Client: The site's most distinctive residue is an arginine paired with neighboring acidic side chains on the binder. It belongs to a Pseudomonadota protein with an allene oxide cyclase barrel-like domain.

Target sequence, possibly a single domain: MAIRKFAATAALGLSMLASQVFAEAVNVKAVMVPQEQMKFEMGDGTKHFVLAVHRQGQAEGEGPLAGAKVDEFGWHDIDPPRAGDPQGYLKFETAAGDVAIVKFTVRAVFMKGADKPALHDNGFWELTSGTGAFAGKRGVGALEIHPAGGPNREFTLTGLIEDAP

Starting minibinder: ELEEVDEEELLEEMIELAKDMDISDEDYEEFKRKLEDYYNKNPDGTVAEALDFIFDSAFEFGEDMVMLAGYFAELIEEDEDGKYYLKKKR

How do they meet?

Consultant: Every structure here is predicted, and every verdict on binding is computed from those structures rather than measured. That arginine, target R153, forms salt bridges with binder E63 and D64. The binder's third and fourth helices lie against the target's strands and loops, with binder M67 among target I78, P80, F110 and L119.

Client: What does G to M at position 62 do?

Consultant: Predicted affinity is far lower. Binder G62, in the loop between those helices, only grazes target G150 and R153, and methionine leaves no reliable pose. The turn may need glycine's flexibility or small size.

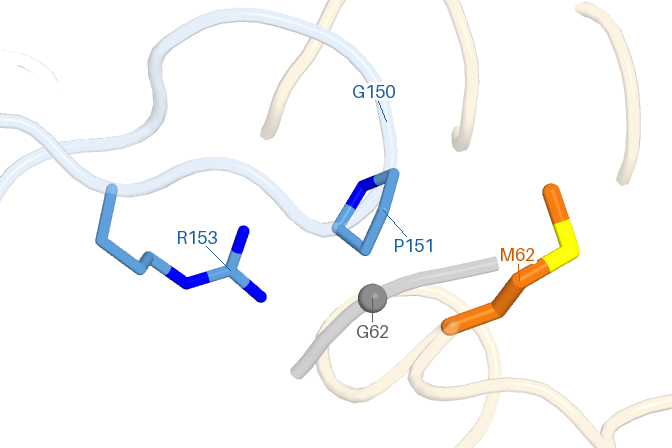
G to M at position 62 near target G150, P151 and R153, with the old side chain gray, the new orange and target residues blue. In every panel, a dashed line is a polar contact in that particular model; the description keeps to bonds found in a majority of the models.

Client: And D to Y at position 20, F to M at 61 and E to W at 63?

Consultant: That variant ranks far lower, with no dependable placement. Binder D20 in helix 1 and F61 in helix 3 are peripheral, whereas E63 meets target I78 and R153. Losing its charge could matter, but no swap is isolated.

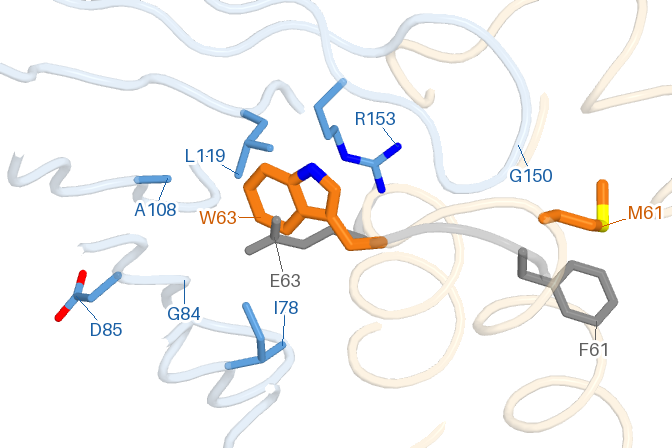
E to W at position 63 and F to M at 61, near target I78, G150 and R153.

Client: How about I to A at position 23, E to Q at 63 and L to D at 68?

Consultant: Again, far lower predicted affinity and an uncertain pose. Binder loop residue I23 and helix 4's L68 hardly reach the target, so trimming one and charging the other might disturb the binder's fold. Glutamine also cannot keep E63's salt bridge.

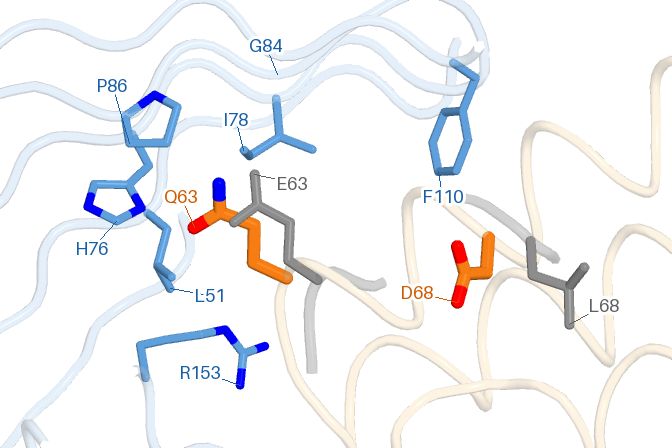
E to Q at position 63 and L to D at 68, near target I78, F110 and R153.

Client: What about F to L at position 59?

Consultant: It ranks higher and becomes the running best. In helix 3, binder F59 rests against target Q37, M38, K39 and L51; leucine keeps only Q37, and binder M21 leaves target F110. A smaller hydrophobic group may fit more comfortably, though lost contacts don't explain the gain.

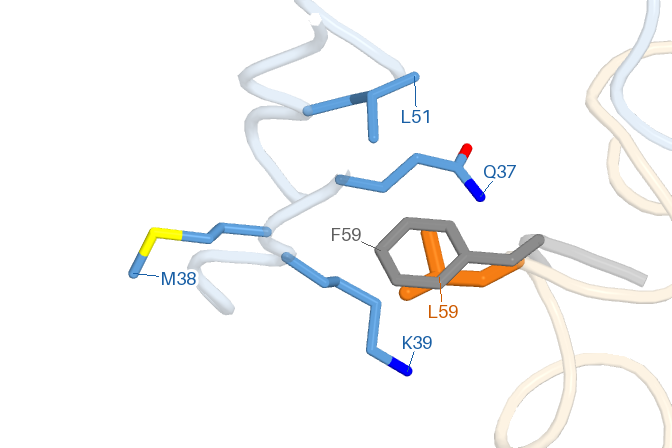
F to L at position 59 beside target Q37, M38, K39 and L51.

Client: With L59 kept, what of F to A at position 55, L to A at 59 and V to S at 66?

Consultant: Predicted affinity is much lower, and no clear pose emerges. Binder F55 in helix 3 covers target K47 and P80, L59 meets Q37, and V66 in helix 4 covers F49 and P80. Shrinking them together probably removes too much nonpolar surface.

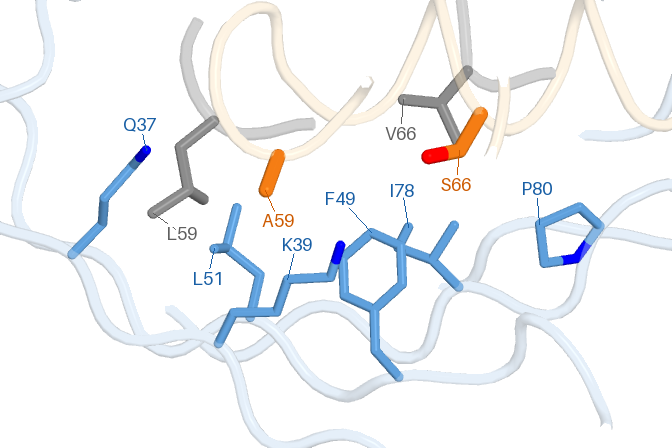
L to A at position 59 and V to S at 66, near target Q37, F49 and P80.

Client: And M to Y at position 67?

Consultant: This ranks far below the running best. Tyrosine keeps most of methionine's neighbors, reaches target R82 and hydrogen-bonds to the backbone of D79 and A83. Those favorable-looking contacts don't account for the drop.

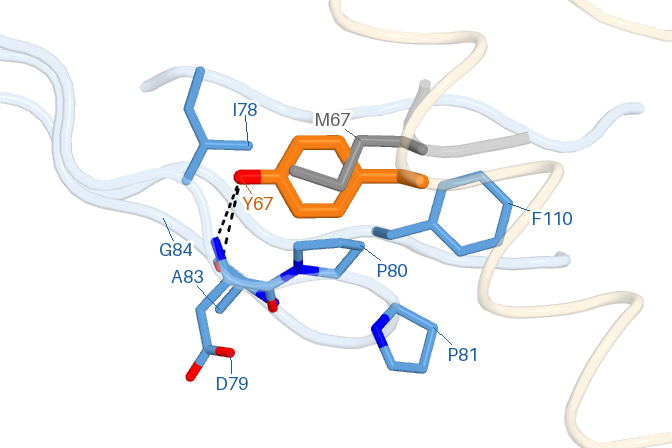
M to Y at position 67 among target I78, D79, A83 and F110.

Client: What follows from F to L at position 72?

Consultant: Much lower predicted affinity. Neither side chain at this helix 4 position steadily touches the target, so the effect is presumably indirect. Binder M67 loses target I78, while binder Y71 trades K112 for P117.

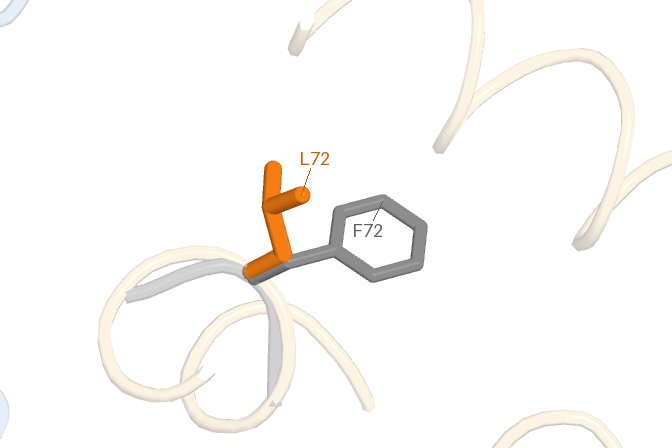
F to L at position 72, with no target residue close enough to draw.

Client: How do D to I at position 52, G to Y at 62 and D to L at 64 fare?

Consultant: They rank far lower, without a trustworthy pose. Binder D52 in helix 3 pairs with target K47, and D64 with R153. Hydrophobic replacements cannot form those bridges, and tyrosine may also crowd the turn.

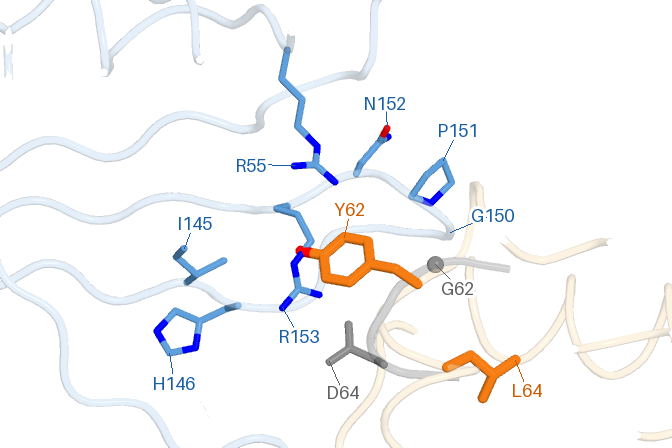
G to Y at position 62 and D to L at 64, laid onto the earlier design's pose near target G150, P151 and R153.

Client: And D to N at position 64 alone?

Consultant: Predicted affinity is far lower. Asparagine still touches target P147 but loses the R153 salt bridge. The shapes are so similar that charge is the likely cause, although binder D22 and Y71 also change contacts.

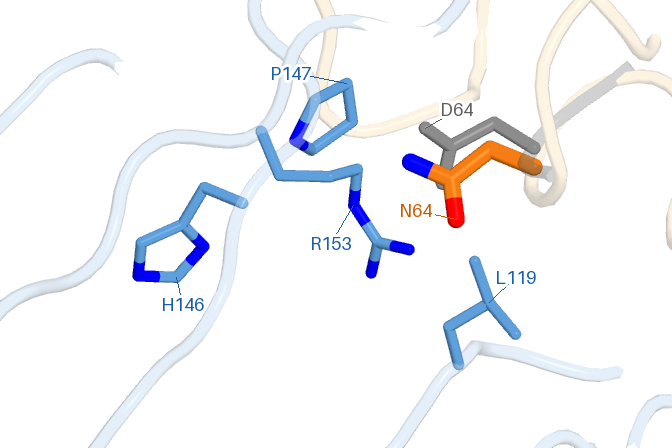
D to N at position 64 beside target P147 and R153.

Client: What about F to I at position 55, G to S at 62 and D to L at 64?

Consultant: The variant ranks much lower. Binder I55 keeps target K47 but loses P80 and the K39 hydrogen bond, and S62 shifts to P147. L64 gives up R153 for target F110, A118 and L119. New contacts apparently don't compensate.

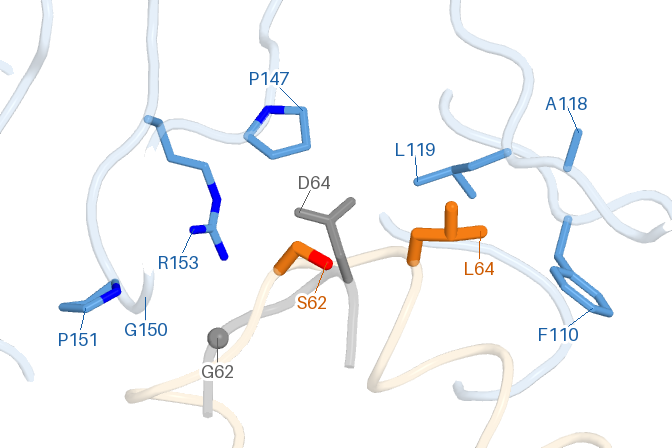
D to L at position 64 and G to S at 62, near target F110, L119, P147 and R153.

Client: And L to G at position 68?

Consultant: Predicted affinity is essentially unchanged, so the running best stays. Either residue just brushes target F110, suggesting this side chain contributes little here.

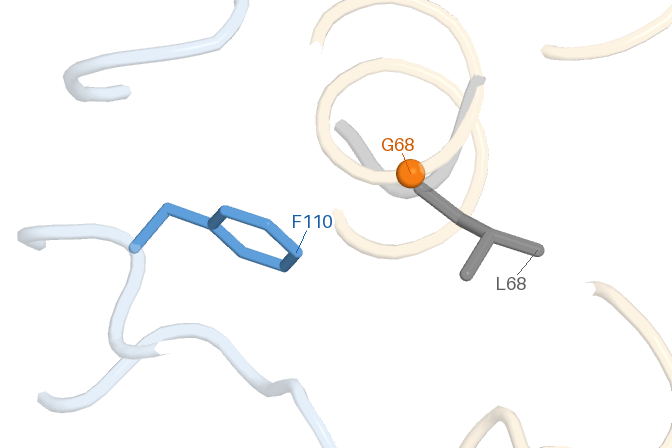
L to G at position 68 near target F110.

Client: What does F to K at position 55 give?

Consultant: A far lower ranking and no settled pose. Binder F55 lies against target K47 and P80, with its backbone hydrogen-bonded to K39. Lysine removes the ring and brings positive charge toward those lysines, which may repel it.

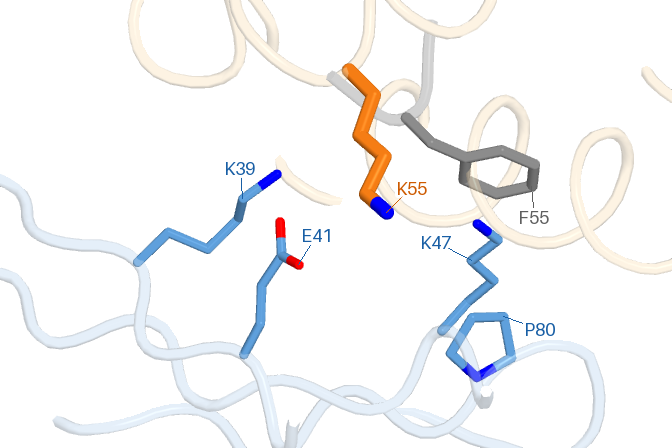
F to K at position 55 among target K39, E41, K47 and P80.

Client: And E to Y at position 74?

Consultant: Predicted affinity comes out far lower, with the binder's placement unresolved. Binder E74 in helix 4 touches only target P81, which hardly explains so large a change.

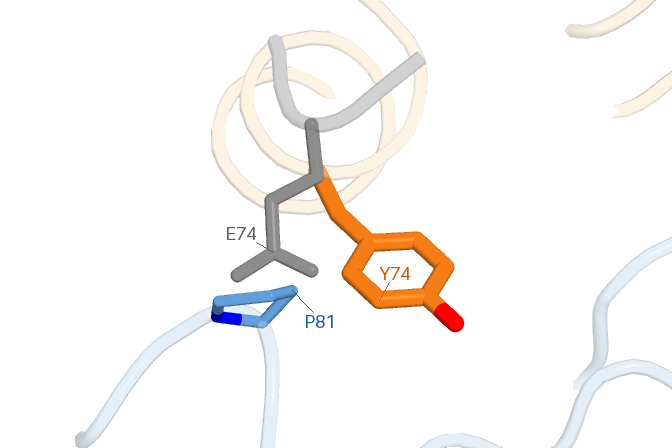
E to Y at position 74 beside target P81.

Client: What about D to E at position 64, M to Y at 67 and F to L at 72?

Consultant: This ranks far higher, and all three swaps enter the running best. The longer binder E64 keeps target R153 and P147 and reaches L119. Y67 hydrogen-bonds to the target backbone at D79, A83 and now G84, while L72 stays off the interface. Binder E63 gains target H76 but approaches the like-charged D121. Y67 and L72 each rank far lower alone, so the swaps may accommodate one another; E64 is never tested alone.

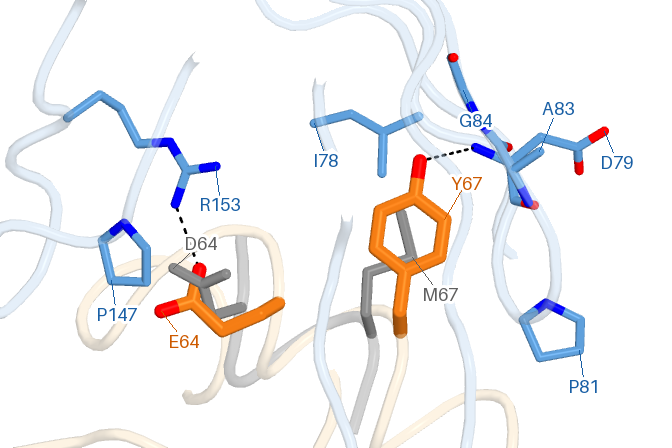
M to Y at position 67 and D to E at 64, near target D79, A83, G84 and R153.

Client: From there, what of D to L at position 52, D to E at 56 and Y to V at 67?

Consultant: Predicted affinity is far lower, with no convincing pose. Leucine cannot bridge to target K47, position 56 in helix 3 keeps the charge that faces target E41, and valine lacks tyrosine's reach and hydroxyl. Any could contribute.

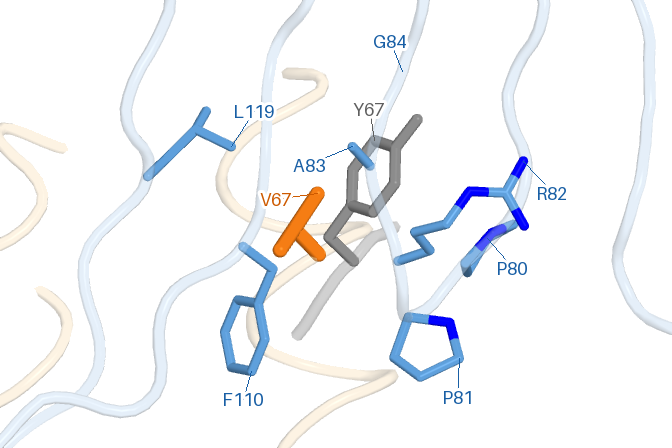
Y to V at position 67 among target P80, A83, G84 and F110.

Client: And F to L at position 55, L to Q at 59 and E to W at 64?

Consultant: That ranks far lower too, and the pose is doubtful. Binder F55 loses the ring lying against target K47, position 59 turns polar where it now meets F49 and L51, and tryptophan cannot bridge to R153. Their separate effects are unknown.

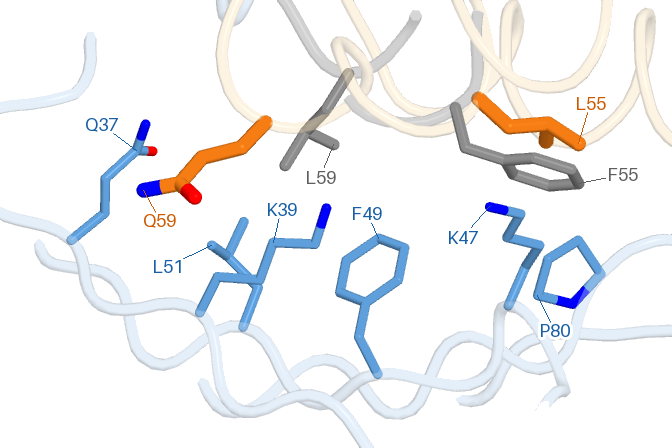
L to Q at position 59 and F to L at 55, near target K47, F49 and L51.

Client: What about D to Y at position 20, F to L at 55 and E to P at 63?

Consultant: Much lower predicted affinity results. Binder Y20 only skims target P117, and L55 leaves K47. Binder E63 has a salt bridge to target R55 and a hydrogen bond to H76; proline loses both and merely leans on R153. That polar loss is one plausible cause.

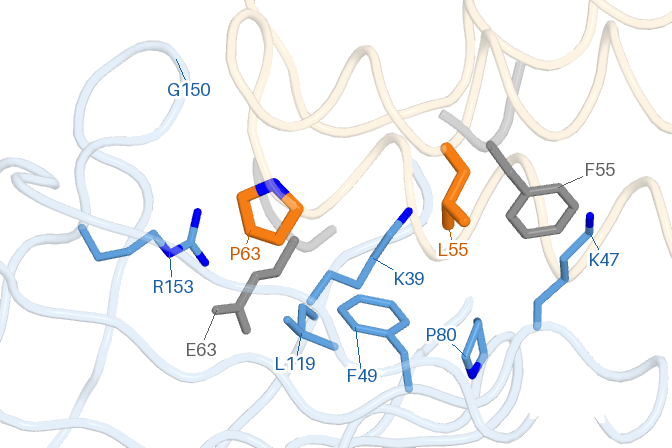
E to P at position 63 and F to L at 55, near target K47, F49 and R153.

Client: Which design is best overall?

Consultant: The one with L59, E64, Y67 and L72, which ranks far above the start and has a confidently predicted interface.

Its sequence: ELEEVDEEELLEEMIELAKDMDISDEDYEEFKRKLEDYYNKNPDGTVAEALDFIFDSALEFGEEMVYLAGYLAELIEEDEDGKYYLKKKR

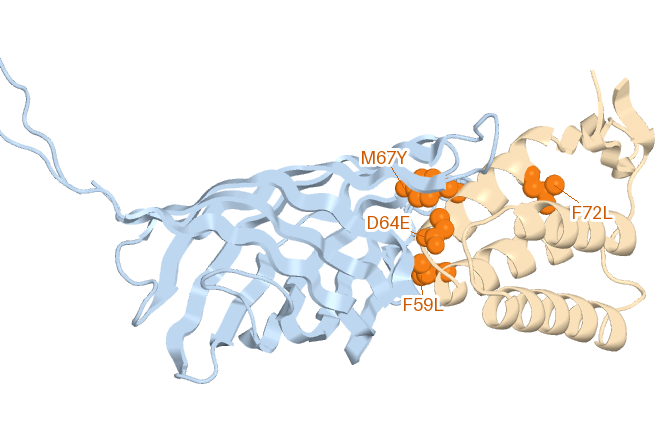
The final complex, target pale blue and binder pale orange, with side chains that differ from the start as orange spheres.

Client: So what does this target want?

Consultant: The predictions favor acidic binder residues facing its basic ones, most clearly position 64 against target R153. The best design also pairs binder D52 with target K47, E63 with R55 and E74 with R82, though those bridges aren't individually proven.

They also favor phenylalanine at binder position 55 against target K47, and compact hydrophobic side chains at 59 and 66 around target F49. Tyrosine at 67 fills the patch around target I78, P80, F110 and L119, but is favored only alongside E64 and L72. The predictions argue against replacing binder G62, neutralizing 63 or 64, and putting lysine at 55 or tyrosine at 74.